# Editing a minibinder against a bacterial ATPase

The target was a bacterial ATPase, possibly a single domain of it.

Target sequence: MSHVVAVMEREAGLGYRLAGVELREASTAEEMGRKVEALSADPGVRLVLLDEDMFRGLPAALQRKLEESRMPVFLPVPALPLRTGAVRPEEYIARLIRRAVGYQIRIRR

Starting minibinder: SEDEFEELLEEFKEKFERAVERFRRNGGDDSYEELVEELEEIAREFVSKVLTDPESQEILFEIILIGMHVIFFFFFRR

Computed backbone of the complex, before any changes:
Amino acid sequence: MSHVVAVMEREAGLGYRLAGVELREASTAEEMGRKVEALSADPGVRLVLLDEDMFRGLPAALQRKLEESRMPVFLPVPALPLRTGAVRPEEYIARLIRRAVGYQIRIRR
Amino acid sequence: SEDEFEELLEEFKEKFERAVERFRRNGGDDSYEELVEELEEIAREFVSKVLTDPESQEILFEIILIGMHVIFFFFFRR
């Protein structure tokens, strides 16, 4: 049972998949748009992680709709660097936290 | 407040970094479960200080845990 889904490219999603997150592969903003619409209608999904760059390619109206969603919560996440020396764990986690907290504040308004 | 959030986040980053560095200095193979438990406590403390709503706390905590597993998979390669 997956309460958490990721929408991103296959390579970017590998780590999430191994962490138990269901991956819905998307290579373009258009593909992401179709998948987030389906996920918005799925009552079993609580959290959707989105590739940040692809999210920014969505129509602005859709971006706002996803930002306002309370169930599921849509969270754009920074791209994972594939090279081991390019990111420090505490810095990546801090970016995730900043995004999640900013999203929760906007959702509550 | 945003100032309080930034102070709490910097404190979290420092604790997280120190725990990971301690684990790496001790050879990395033993005490992995202890590292995970320590980081979970650090995350739980941070979440409780930043948010008051239990549902929001659980979502943020889950996001932090997912991020930890993803990063450690790439950094420690098992």

Every structure and outcome here came from prediction, and none was measured.

## Round 1: position 59

The edit put phenylalanine in place of Ile59, in the binder's third helix, where isoleucine only grazed the target's Arg46, Val73 and Gln104. The calculation favored it, and this design became the parent for the next edit. Phe59 lay against the target's Val73, Ala100, Tyr103 and Gln104, although binder Ile66 lost touch with target Val4. The larger ring probably filled space that isoleucine had left open.

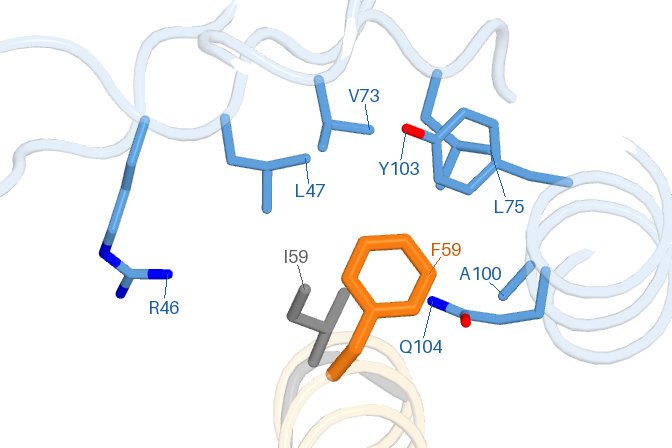
Phenylalanine in place of Ile59 near target Val73, Ala100, Tyr103 and Gln104, with the old side chain gray, the new one orange and target residues blue. Each close-up shows one of several predicted models, with close polar atoms joined by dashes; only those that persist from model to model count as bonds in the text.

## Round 2: positions 5 and 63

Glutamate went in place of Phe5, a first-helix residue resting on the target's Ile97 and Val101, and valine in place of Ile63, which met the target's Leu75, Leu96 and Ala100 from the third helix. The pair was disfavored, so the parent stayed. Glu5 only brushed target Val101 and Ile105, while Val63 kept isoleucine's partners. A charge probably suited the nonpolar patch poorly, but neither edit was tried alone.

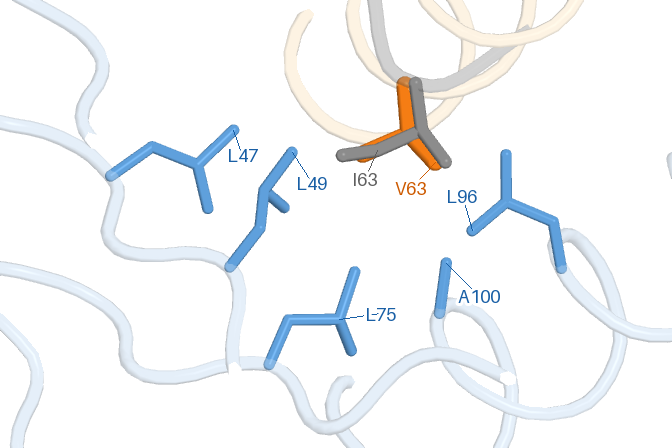
Valine in place of Ile63, with target Leu75, Leu96 and Ala100.

## Round 3: position 56

Threonine was tried in place of Ser56, which hydrogen-bonded from the third helix to the target's Gln104 and Arg108. The calculation disfavored the edit. Thr56 kept the bond to Arg108 but merely leaned on Gln104, and binder Phe59 lost contact with target Ala100 and Tyr103. The added methyl group may have crowded this corner.

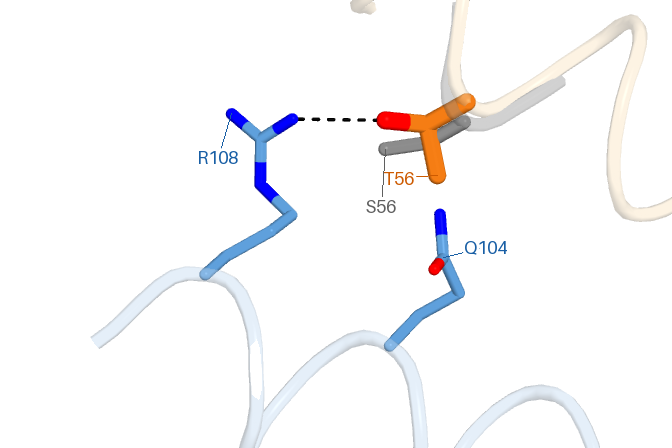
Threonine in place of Ser56, with target Gln104 and Arg108.

## Round 4: position 59

This round put histidine in place of Phe59, the ring against the target's Val73, Ala100, Tyr103 and Gln104. It was strongly disfavored. His59 made only glancing contact with target Arg46 and Gln104, and binder Ser56 lost its hydrogen bond to Gln104. Histidine is aromatic but smaller and more polar, which suggests that the site needed nonpolar bulk as well as a ring.

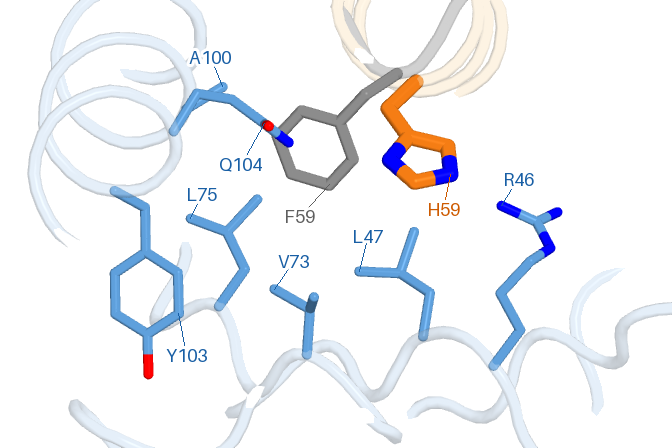
Histidine in place of Phe59, with target Arg46, Val73, Ala100, Tyr103 and Gln104.

## Round 5: position 16

Arginine went in place of Phe16, which sat in the first helix against the target's Pro89 and Glu90. The result fell far below the parent in the calculation. Arg16 formed a salt bridge with Glu90 but left Pro89, and nearby binder residues Leu9 and Lys13 lost contact with target Arg98 and Ala94, respectively. An exposed charge pair apparently could not replace the ring's close fit.

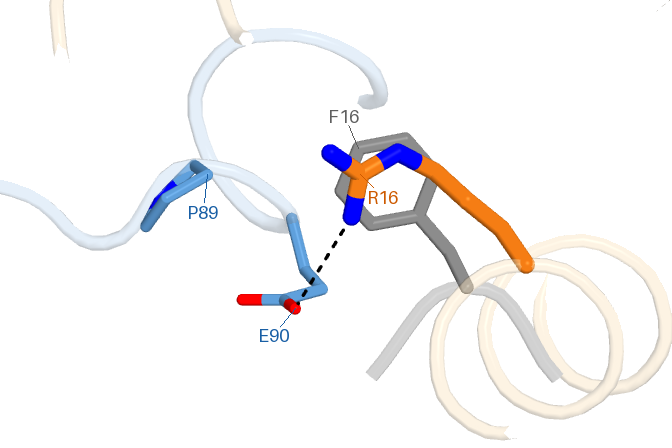
Arginine in place of Phe16, with target Pro89 and Glu90.

## Round 6: positions 5 and 46

The edits were leucine in place of Phe5, which touched the target's Ile97 and Val101, and isoleucine in place of Phe46, which reached Ile97 from the second helix. Together they were disfavored. Leu5 kept only Val101 and Ile46 hardly reached Ile97, though binder Val50 gained contact with Val101. Less cover for Ile97 was a plausible cause, but the cost could not be divided between the edits.

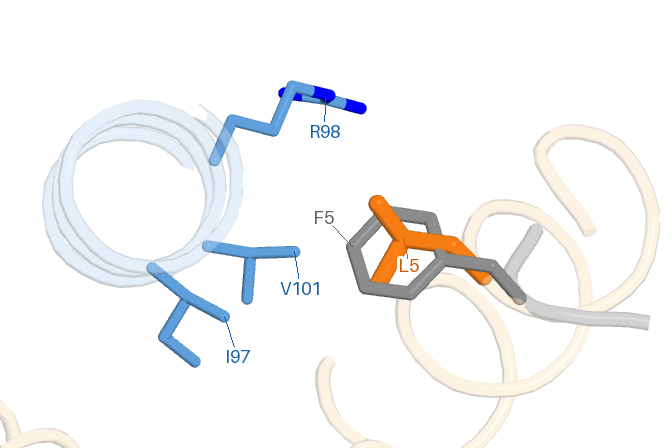
Leucine in place of Phe5, with target Ile97, Arg98 and Val101.

## Round 7: position 63

Serine was placed where the binder's Ile63 had nestled among the target's Leu75, Leu96 and Ala100. The calculation strongly disfavored it and could not position the binder with confidence, so there were no reliable new contacts to read. A small polar side chain would be expected to leave a gap in this hydrophobic site and bury a hydroxyl with no partner.

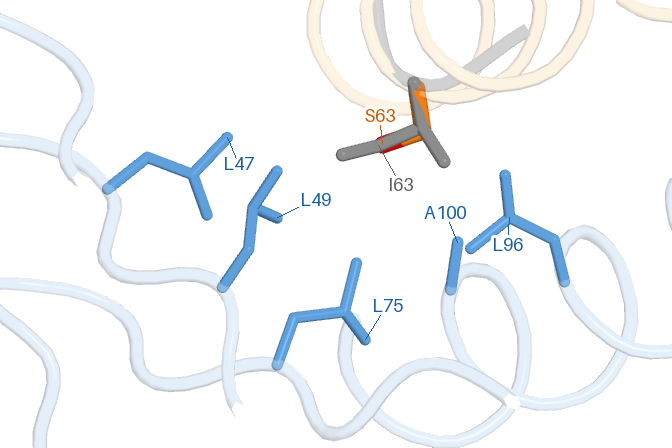
Serine in place of Ile63, with target Leu75, Leu96 and Ala100.

## Round 8: position 51

The edit was phenylalanine in place of Leu51, which lay in the loop before the third helix and had no consistent contact with the target. This was favored and became the parent, carrying Phe59 with it. Phe51 settled against the target's Val101 and Gln104, while binder Lys13 lost contact with target Glu90. The ring's greater reach probably let the loop join the interface.

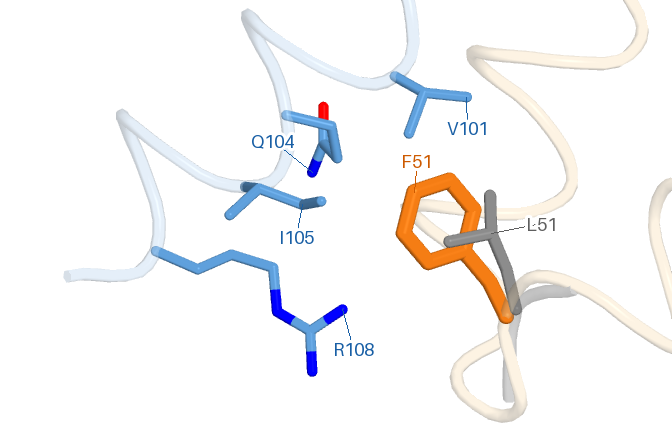
Phenylalanine in place of Leu51, with target Val101, Gln104, Ile105 and Arg108.

## Round 9: position 17

Lysine went in place of Glu17, a first-helix residue that formed a salt bridge with the target's Arg88 while lying against the like-charged Glu90. The calculation had no clear preference, and the parent was kept. Lys17 touched Glu90 without forming a salt bridge. Losing an attraction and relieving a repulsion may have roughly cancelled.

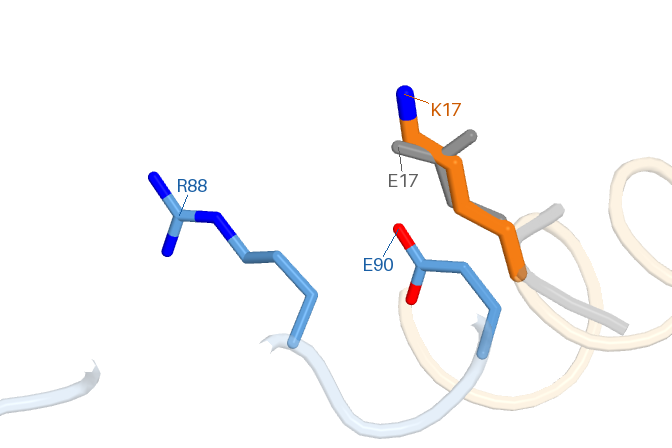
Lysine in place of Glu17, with target Arg88 and Glu90.

## Round 10: position 73

Tyrosine was tried in place of the binder's Phe73, which met the target's Leu14, Gly15 and Leu18 late in the third helix. It was neither favored nor disfavored, and was not carried forward. Tyr73 kept the same partners, although binder Glu17 lost its bridge to target Arg88. The shared ring seemed to do the work, with the hydroxyl adding little.

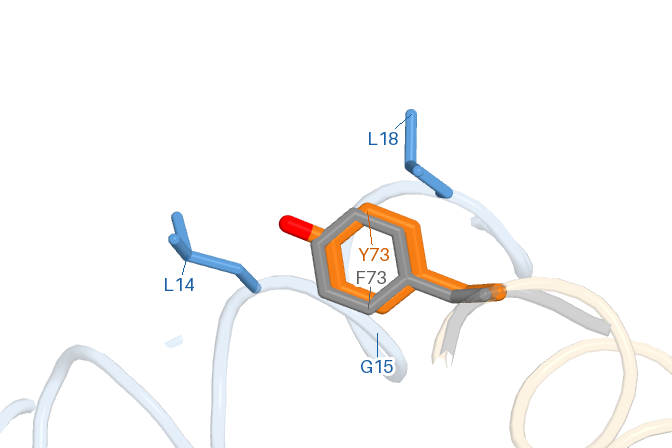
Tyrosine in place of Phe73, with target Leu14, Gly15 and Leu18.

## Round 11: positions 59 and 66

Leucine went in place of both Phe59, beside the target's Val73, Ala100, Tyr103 and Gln104, and Ile66, farther along the third helix beside the target's Tyr16, Val21 and Leu49. The calculation disfavored the pair by a wide margin. Leu59 retained only Gln104, and Leu66 touched target Met1 and Val21. The loss at 59 fitted the earlier preference for a large nonpolar ring, but the altered branching at 66 may also have mattered.

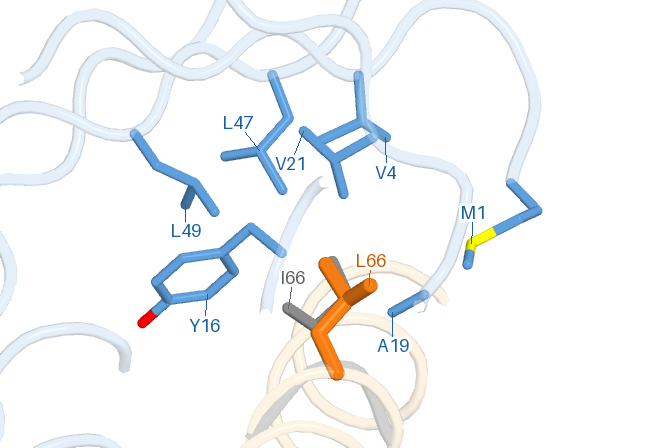
Leucine in place of Ile66, with target Met1, Tyr16, Val21 and Leu49.

## Round 12: position 60

This round put alanine in place of Leu60, a third-helix residue touching the target's Val101. The parent was favored over it. Ala60 had no lasting target contact, and binder Ser56 and Val70 no longer rested against target Gln104 and Leu80, respectively. A lone methyl group was probably too short to reach Val101.

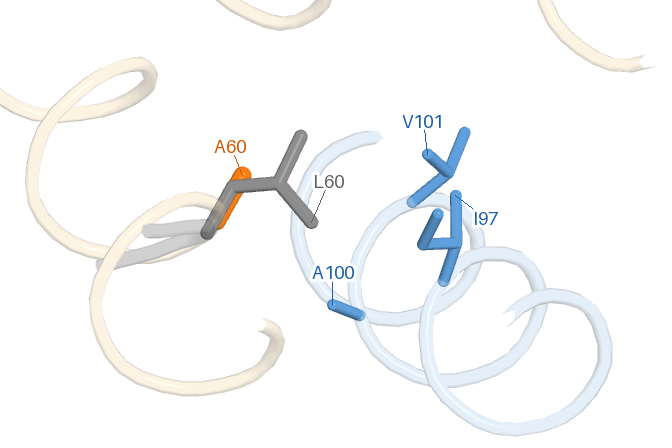
Alanine in place of Leu60, with target Ile97, Ala100 and Val101.

## Round 13: position 76

Tyrosine went in place of Phe76, which skimmed the target's Pro89 from the end of the third helix. The calculation rated the two designs about equally, so the parent remained. Tyr76 sat more fully against Pro89, while binder Ser56 lost its hydrogen bond to target Arg108. Extra contact at this edge seemed to count for little.

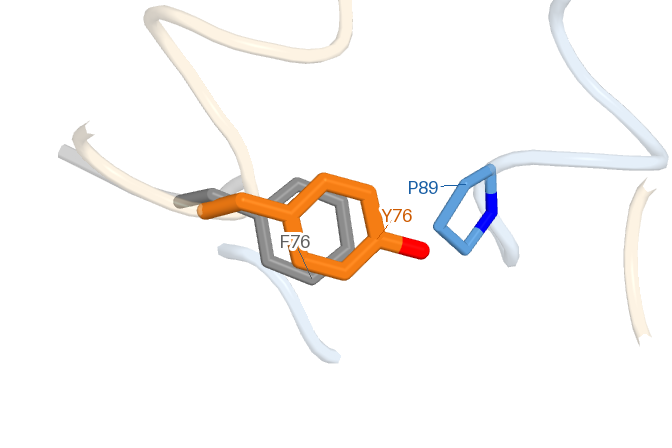
Tyrosine in place of Phe76, with target Pro89.

## Round 14: position 18

The edit put glutamate in place of Arg18, a first-helix residue with no regular target partner. The calculation was indifferent, and the edit was dropped. Glu18 also stayed clear of the target, which probably explained why reversing the charge mattered so little. The hydrogen bond from binder Ser56 to target Arg108 was again lost without evident cost.

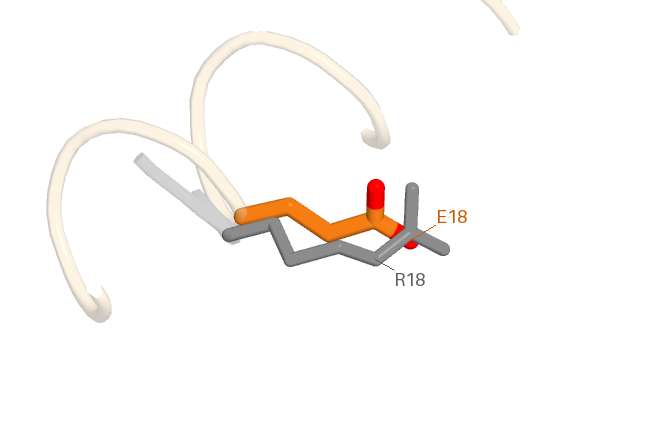
Glutamate in place of Arg18, with no target residue near enough to be drawn.

## Round 15: position 13

Histidine was tried in place of Lys13, which reached from the first helix to touch the target's Ala94 and form a salt bridge with its Glu91. This edit was disfavored. His13 lost both interactions and lay against target Glu90 instead. Shorter and mostly uncharged, histidine was probably a poor substitute for lysine's long, positive side chain.

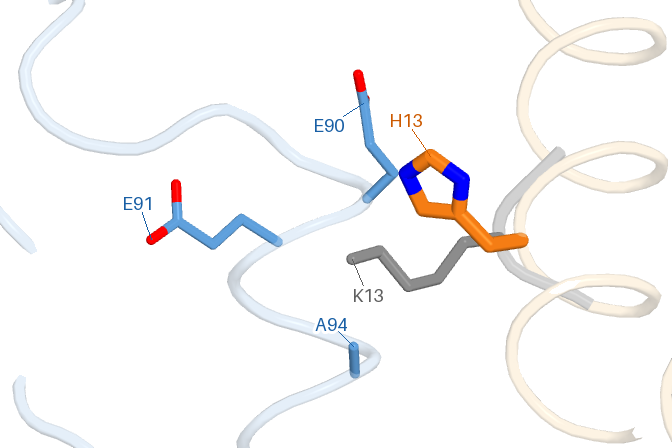
Histidine in place of Lys13, with target Glu90, Glu91 and Ala94.

## Round 16: position 64

Asparagine went in place of Ile64, which pressed against the target's Ile97 from the third helix. The calculation favored the parent. Asn64 only grazed target Ile93 and Ile97, and binder Phe5 also lost contact with Ile97. A polar amide among these hydrocarbon side chains likely loosened the surrounding fit.

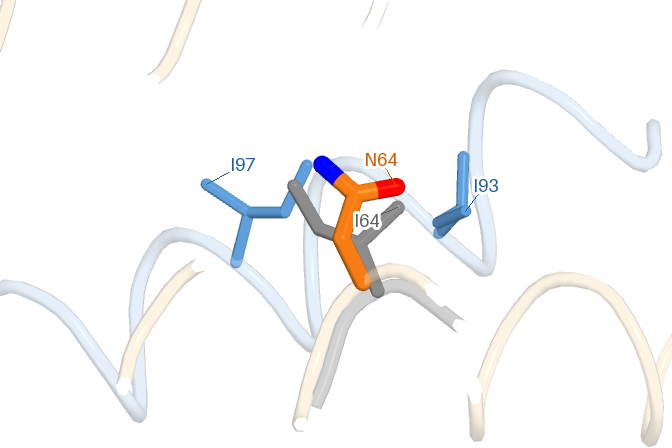
Asparagine in place of Ile64, with target Ile93 and Ile97.

## Round 17: positions 72 and 74

The third helix received leucine in place of Phe72, which had no persistent target contact, and tyrosine in place of Phe74, which touched the target's Ala12, Gly15 and Leu80. The pair was favored by the calculation and carried forward. Leu72 remained off the interface. Tyr74 hydrogen-bonded to the target backbone at Glu11, Ala12 and Gly15, and lay against Gly15, Leu80 and Leu82. Binder Ile71 gained contact with target Val87, while binder Glu17 lost its bridge to target Arg88. The backbone bonds offered a plausible explanation, but neither edit was isolated.

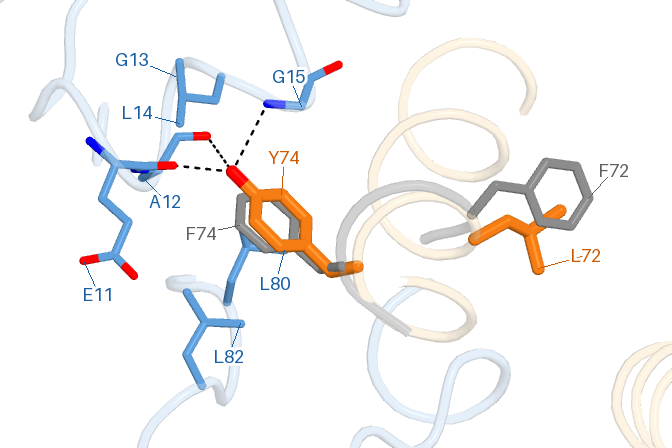
Tyrosine in place of Phe74 and leucine in place of Phe72, with target Glu11 through Gly15, Leu80 and Leu82.

## The final design

The best design overall came from round 17 and differed from the start by Phe51, Phe59, Leu72 and Tyr74. The calculation strongly favored it over the starting binder and predicted its interface with confidence.

Final sequence: SEDEFEELLEEFKEKFERAVERFRRNGGDDSYEELVEELEEIAREFVSKVFTDPESQEFLFEIILIGMHVILFYFFRR

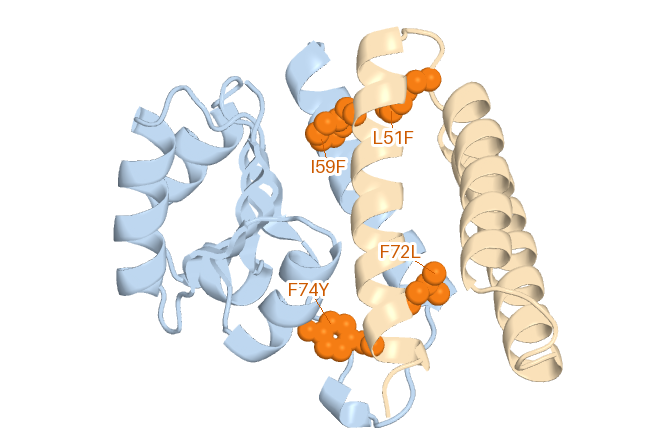
The final complex, with the target pale blue, the binder pale orange and the side chains that differ from the start as orange spheres.

## What this target wants from a binder

The predictions favored a mostly hydrophobic interface built around the binder's third helix. They preferred a large nonpolar ring at 59, beside target Val73, Ala100 and Tyr103, and a hydrophobic side chain at 63, beside target Leu75 and Leu96. Target Ile97 and Val101 were covered by binder Phe5, Phe46, Phe51, Leu60 and Ile64, though the evidence for 5 and 46 came only from paired edits. Binder Phe16 was preferred to arginine against target Pro89.

Polar groups were favored where they had well-placed partners: binder Lys13 with target Glu91, and the small Ser56 with target Gln104. Binder Tyr74, bonded to the target backbone, was favored in combination with Leu72. Binder positions 17, 18, 73 and 76 tolerated the edits tried.

The predictions argued against shrinking the hydrophobic contact residues, putting polar side chains at binder positions 59, 63 or 64, and trading the ring at 16 for a salt bridge.